# Side-chain recognition between a minibinder and a 2'-5' RNA ligase

The starting design is an 81-residue minibinder that rests its strands and loops against the 2'-5' RNA ligase of Flavobacterium. All structures and outcomes here are computed, and none is measured.

Target: MQNRYSLVISPSEEIIALVKSMKQKLSNEIKLIDRKGWFNSKNSLAHFTINEFMASKSEIEIIKKQLNTIADSLKPVDVHLNGFNNYQNGAFFITPDEVSKIALQQMMKYINQSFRPKTLLKNNEPHLSIARKLSDENLAIAYRLFSNPIELNFVCNSISLRLFKPEIKQFEIIEHFEFKNNPKLNFEQRTLF

Starting binder: MDVKGMRIEVTLAETGAKLELTVERRFEKDGHTTYPVINDDSDYDVFLVKISEDEYDLVFVVVAGSRNPSVARVSAIKRLN

Co-folded model of the target and the binder:
Amino acid sequence: MQNRYSLVISPSEEIIALVKSMKQKLSNEIKLIDRKGWFNSKNSLAHFTINEFMASKSEIEIIKKQLNTIADSLKPVDVHLNGFNNYQNGAFFITPDEVSKIALQQMMKYINQSFRPKTLLKNNEPHLSIARKLSDENLAIAYRLFSNPIELNFVCNSISLRLFKPEIKQFEIIEHFEFKNNPKLNFEQRTLF
Amino acid sequence: MDVKGMRIEVTLAETGAKLELTVERRFEKDGHTTYPVINDDSDYDVFLVKISEDEYDLVFVVVAGSRNPSVARVSAIKRLN
Repeated sequence: MQNRYSLVISPSEEIIALVKSMKQKLSNEIKLIDRKGWFNSKNSLAHFTINEFMASKSEIEIIKKQLNTIADSLKPVDVHLNGFNNYQNGAFFITPDEVSKIALQQMMKYINQSFRPKTLLKNNEPHLSIARKLSDENLAIAYRLFSNPIELNFVCNSISLRLFKPEIKQFEIIEHFEFKNNPKLNFEQRTLF
Repeated sequence: MDVKGMRIEVTLAETGAKLELTVERRFEKDGHTTYPVINDDSDYDVFLVKISEDEYDLVFVVVAGSRNPSVARVSAIKRLN
């Protein structure tokens, strides 16, 4: 039996709560005939997607060990989020500043290059989704609602593994892997004469 | 034919993994019949794309117009409803 998993960066609890309130505010203002303010990603907690993959119960235990090893070698990253952007497909999201974007891209690329299981999706472009598949009208509403500048900061010091729960159609975090800032050292390199 | 709400199970060729998807609609793009699927809690859009009579791909798009969408070959499709 294969389950669906997602590897993400979770922002601080303060940012998660803020994004939840932003999603509710948008929900109150958007125009949908049959789903009263529903939009894609409305119920998801704020995160940055790194990858998605399928794994069996036995495979996921091996994968967790690999993730722990990857996280052991990573340094925490200071992240500053300071803008909004959108894609043509109706995605509306919060963006990191240029320095934070580069740092996150490097981390995500390292994780994805070190991640041995086959994936459904790998992502190296950091974005923090508020909504997806907004119509042009609803996208304009989003920009009007969130026209004030934002300045958000958090420390990225872990990655989170999420399990998709089909009965509620939501990912839930099942494990965190903290960064230990231990540089990867080949034991053989240390002992070579 | 109205495909909205069609539930399918797709099997991924490389891994044998099975996904249950709900089809939203059908349209034509670049000579290929394309089926967006409903994905309520995801950061990406998913499309089932007919490549030929017996070949389908599952295409994952995180960024609109992404230069590098993730593509998974489908080995089997089974209607659930």

The binder loop from N39 to Y44 contacts target residues including H47, T49, R132 and F171. Binder L19, F60 and V63 meet target M54, L120 and Y87, respectively, while binder E14, E24 and D45 pair with target K118, K133 and R132. Each trial mutates the running best, initially this design.

## Trial 1: A64S

A64S leaves predicted binding about the same and is not kept. Serine lies against target Y87 just as alanine does, so a hydroxyl seems to add little at this loop position.

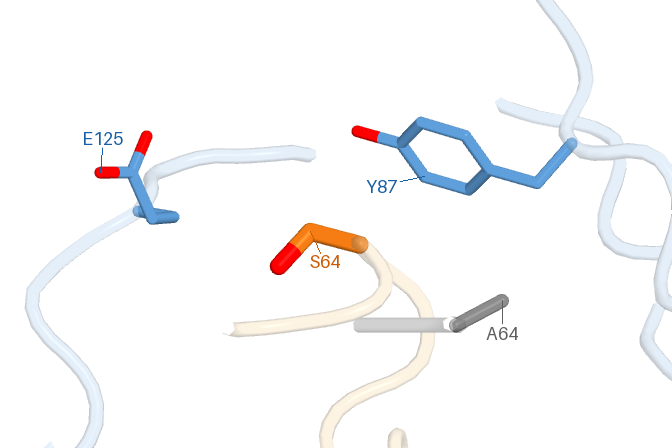
A64S near target Y87 and E125, with the old binder overlaid on the new pose; close-ups show old side chains gray, new ones orange and target residues blue. These views use one predicted model apiece and draw its polar contacts as dashes; the text counts only contacts that most of the models share.

## Trial 2: Y44A/A64P

Y44A/A64P is predicted to bind far more tightly and becomes the running best. Alanine gives up tyrosine's contacts with target E52 and L121 but keeps the backbone hydrogen bond to target R132. Proline reaches beyond target Y87 to Q88 and N89. Relief of crowding or a stiffer loop could contribute, but the two mutations are not separated.

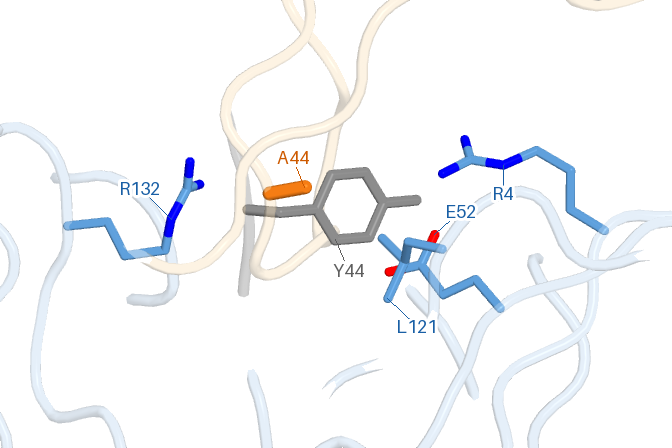
Y44A with target R4, E52, L121 and R132.

## Trial 3: L19K/A44M

With L19K/A44M, the design is predicted to bind far more weakly, and the pair is dropped. No reliable pose emerges. Binder L19, on strand 2, ordinarily touches target R4, M54 and L120, a setting probably ill suited to lysine, though methionine may also contribute.

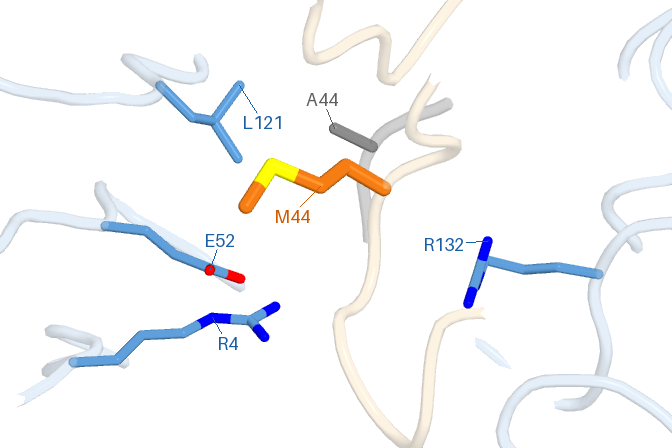
A44M with target R4, E52, L121 and R132.

## Trial 4: F60P

F60P is predicted to bind much more weakly, so phenylalanine stays. Its ring covers target L120 and L121, whereas the variant cannot be placed with confidence. Proline lacks both the aromatic surface and a backbone NH, and may disrupt strand 5.

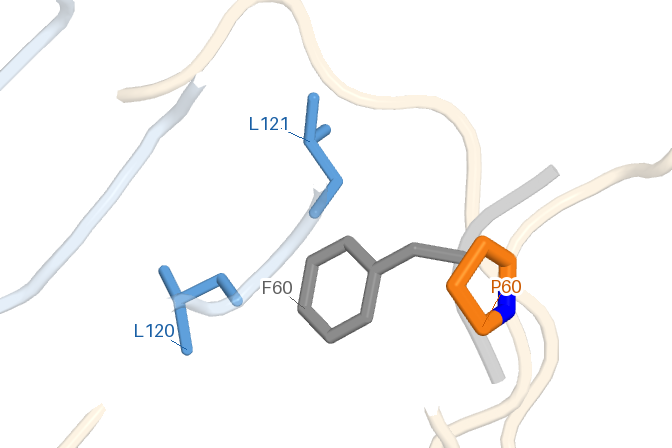
F60P overlaid on the earlier pose, beside target L120 and L121.

## Trial 5: L19K

Alone, L19K is predicted to bind far more weakly and is rejected. Leucine's packing against target R4, M54 and L120 gives way to a positive charge near that arginine. Repulsion and lost hydrophobic contact are the likely costs, and could suffice to explain trial 3.

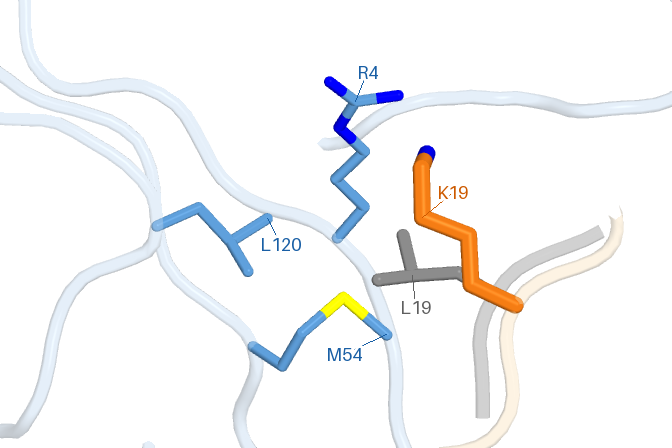
L19K with target R4, M54 and L120.

## Trial 6: E14D

Predicted binding is essentially unchanged by E14D, and the running best stands. The shorter loop residue stops packing against target K118 but preserves the salt bridge, suggesting that glutamate's extra methylene matters little.

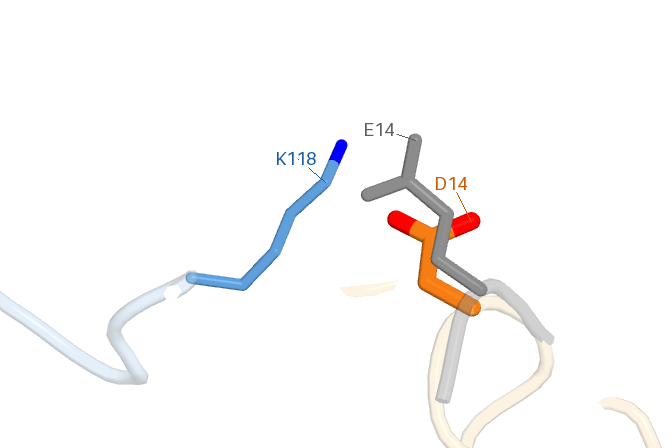
E14D beside target K118.

## Trial 7: D41S/A44I

D41S/A44I is predicted to bind far more weakly and is set aside. Serine touches target F164 but loses aspartate's hydrogen bonds to target S44 and the F171 backbone. Isoleucine adds contact with target L121. The missing bonds, added bulk within the loop, or both may be responsible.

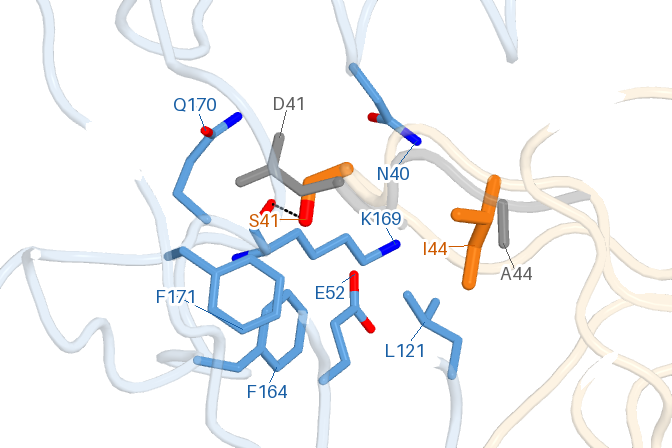
D41S/A44I amid target residues including E52, L121, F164 and F171.

## Trial 8: D41L

The D41L variant is predicted to bind more weakly, so aspartate remains. Leucine lies against target F164 and F171, but its side chain cannot form hydrogen bonds. This single mutation suggests that aspartate's polar contacts are worth more than hydrophobic packing, even beside aromatic rings.

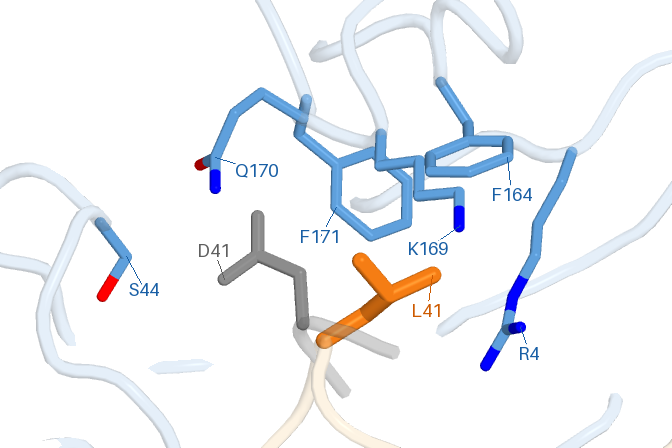
D41L with target S44, F164, F171 and their neighbours.

## Trial 9: E24D/A44K

Combining E24D/A44K gives a design predicted to bind much more weakly, and neither mutation is retained. Shortening the strand 2 acid breaks its salt bridge to target K133. Lysine gains one to target E52 and touches target L121, while binder D41 loses its bond to target S44. A new ion pair need not improve the whole interface.

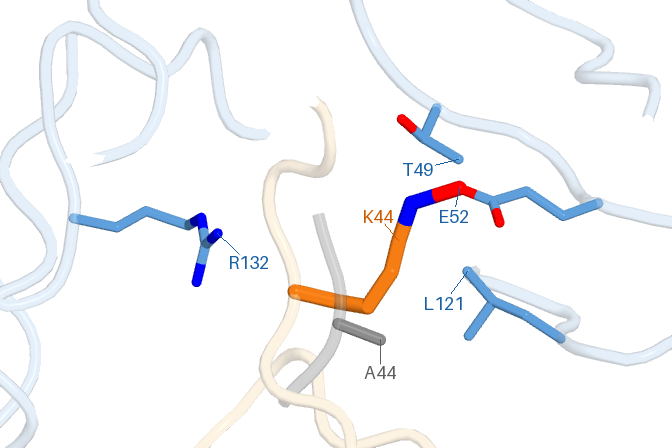
A44K with target T49, E52, L121 and R132.

## Trial 10: N39G/S70Y

N39G/S70Y is predicted to bind far more weakly and is discarded. On strand 6, tyrosine trades serine's contact with target L121 for T119 and L120, hydrogen-bonding to the T119 backbone. Glycine removes only a glancing contact with target R4, yet binder D41 and D43 both lose hydrogen bonding. A looser loop or a pose shifted by tyrosine could explain this.

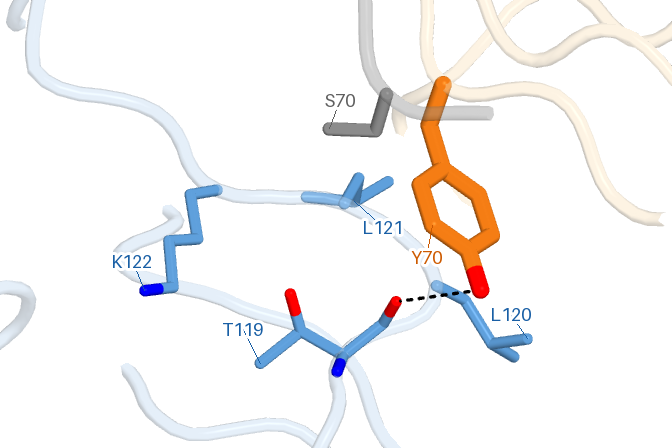
S70Y alongside target T119 through K122.

## Trial 11: D40Q/D43W

D40Q/D43W, predicted to bind far more weakly, is not adopted. In the running best, binder D40 rests on target F164 and K169, and binder D43 hydrogen-bonds to target H47 and T49. Tryptophan may be too large for that polar site, but without a dependable pose the cause is uncertain.

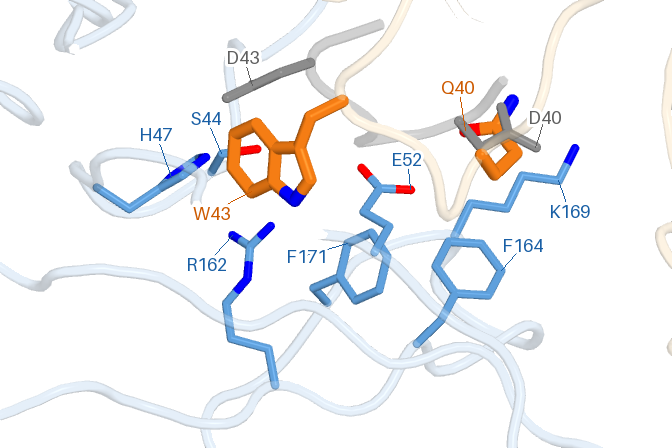
D40Q/D43W overlaid on the earlier pose, near target H47, E52, F164 and K169.

## Trial 12: A72H

With A72H, the design is predicted to bind more tightly and becomes the running best. Alanine on strand 6 has no consistent partner, whereas histidine lies against target L120 and hydrogen-bonds to its backbone. Its ring appears to supply both reach and a suitably placed polar group.

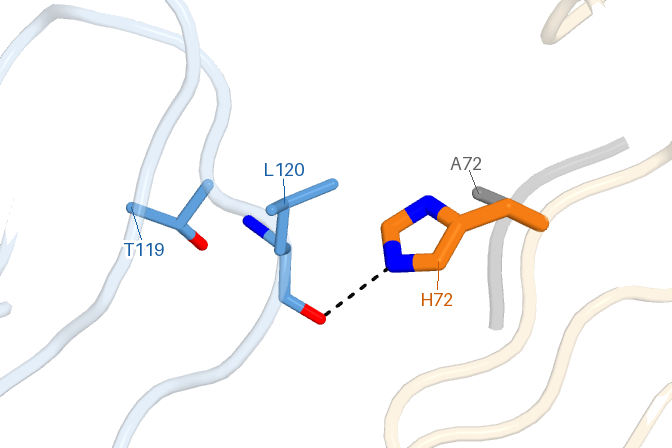
A72H beside target T119 and L120.

## Trial 13: E14D/N39G

E14D/N39G is predicted to bind more weakly and is left behind. Aspartate touches target K118, this time without a salt bridge, and glycine loses faint contacts with target R4, N40, R132 and K133. Trial 6 points suspicion toward glycine, although the missing ion pair may also matter here.

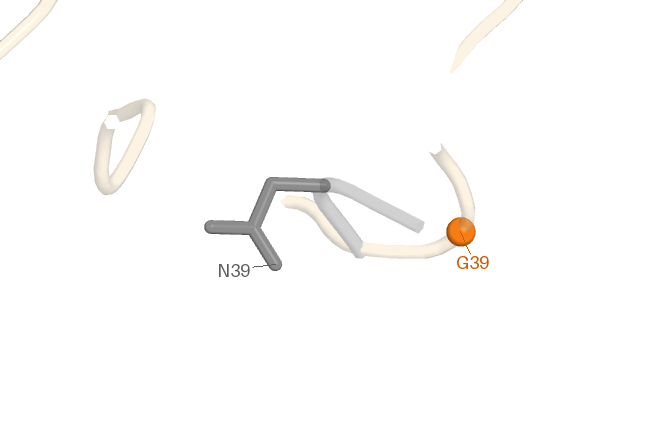
N39G with the old binder overlaid on the new pose and no target residue close enough to draw.

## Trial 14: L19R/S70T

The L19R/S70T variant is predicted to bind far more weakly, leaving the running best unchanged. Threonine keeps contact with target L121 and adds L120. Arginine abandons target M54 and L120 and puts positive charge beside target R4. The resemblance to L19K makes it the likelier cause.

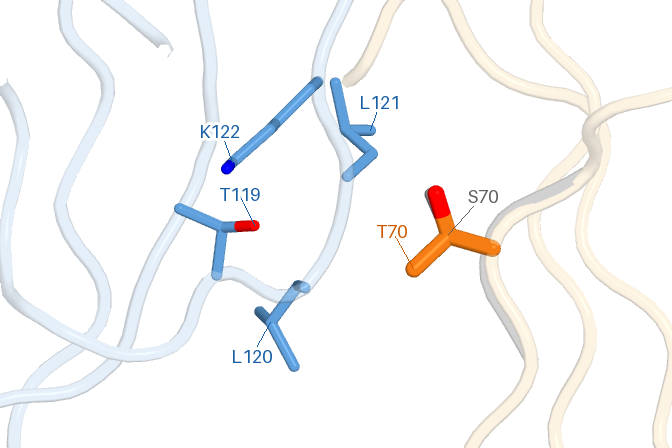
S70T alongside target T119 through K122.

## Trial 15: D41S/V62Q

D41S/V62Q is predicted to bind more weakly and is not carried forward. Serine bonds to the target K169 backbone in place of aspartate's bonds to target S44 and F171. Glutamine only grazes target L121 and N123, where the loop's valine packs. Either change may weaken the fit.

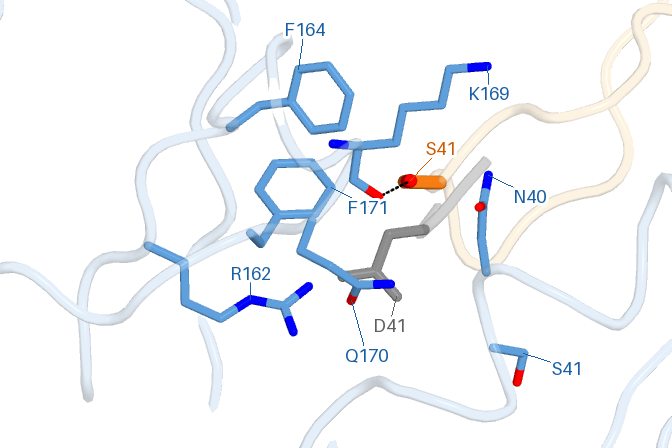
D41S amid target residues including F164, K169, Q170 and F171.

## Trial 16: P36E/D45T

P36E/D45T is predicted to bind more tightly, and both mutations join the running best. On strand 3, where proline has no regular contact, glutamate takes over the salt bridge to target K133 from binder E24. On strand 4, threonine keeps the hydrogen bond to target N89 but gives up the ion pair with target R132.

Nearby, binder N39 and D40 gain hydrogen bonds to target R4, while binder D43 loses those to target H47 and T49. The benefit may come from this wider rearrangement and cannot be assigned to either mutation.

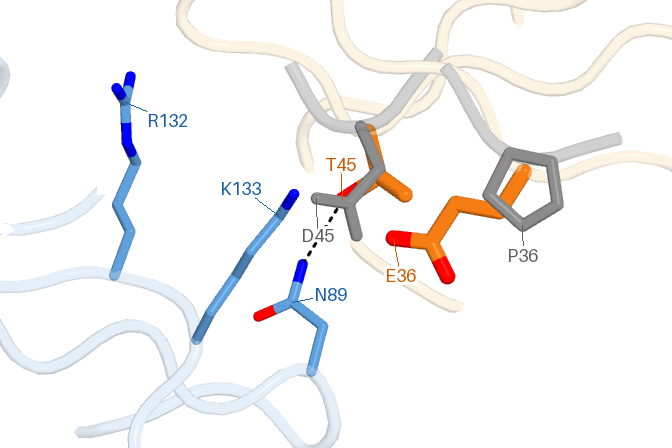
P36E/D45T with target N89, R132 and K133.

## Trial 17: V63M/H72I

V63M/H72I is predicted to bind far more weakly and is rejected. Methionine retains valine's loop contacts with target Y87 and E125. Isoleucine still touches target L120 but loses histidine's bond to its backbone. That loss is a plausible cost, but binder S70 gains a bond to the same residue's backbone, so the contacts do not fully explain the drop.

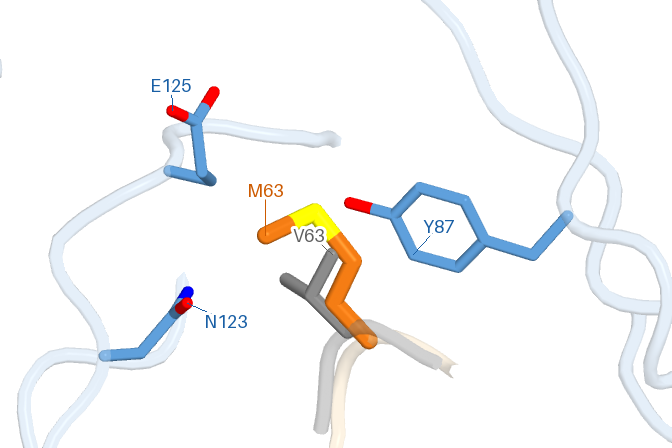
V63M with target Y87, N123 and E125.

## The best design and what the target favors

The best design comes from trial 16. It carries P36E/Y44A/D45T/A64P/A72H and is predicted to bind far more tightly than the start, with a confidently modelled interface.

Final binder: MDVKGMRIEVTLAETGAKLELTVERRFEKDGHTTYEVINDDSDATVFLVKISEDEYDLVFVVVPGSRNPSVHRVSAIKRLN

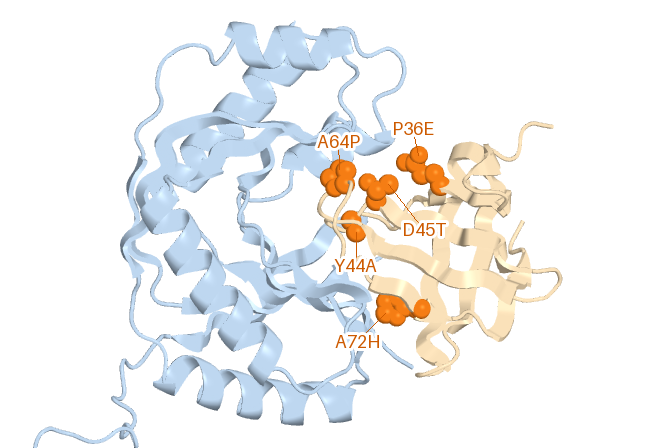
The final complex, with the target pale blue, the binder pale orange and side chains that differ from the start as orange spheres.

The predictions favor hydrophobic binder residues over target M54, L120 and L121, supplied by L19, F60 and V62, with binder H72 adding a hydrogen bond to the target backbone. Binder V63 and P64 cover target Y87. In the polar loop, they favor binder D41 for bonding to target S44 and F171, alongside binder N39, D40, D43 and a small A44. Acids at binder positions 14 and 36 complement target K118 and K133, and binder T45 bonds to target N89. Single mutations support L19, D41, F60 and H72, while the other preferences rest mainly on paired mutations and modelled contacts.

The predictions disfavor positive charge at binder position 19, proline at 60 and leucine at 41. Less certainly, they argue against glycine at 39 and bulky side chains at 43 or 44.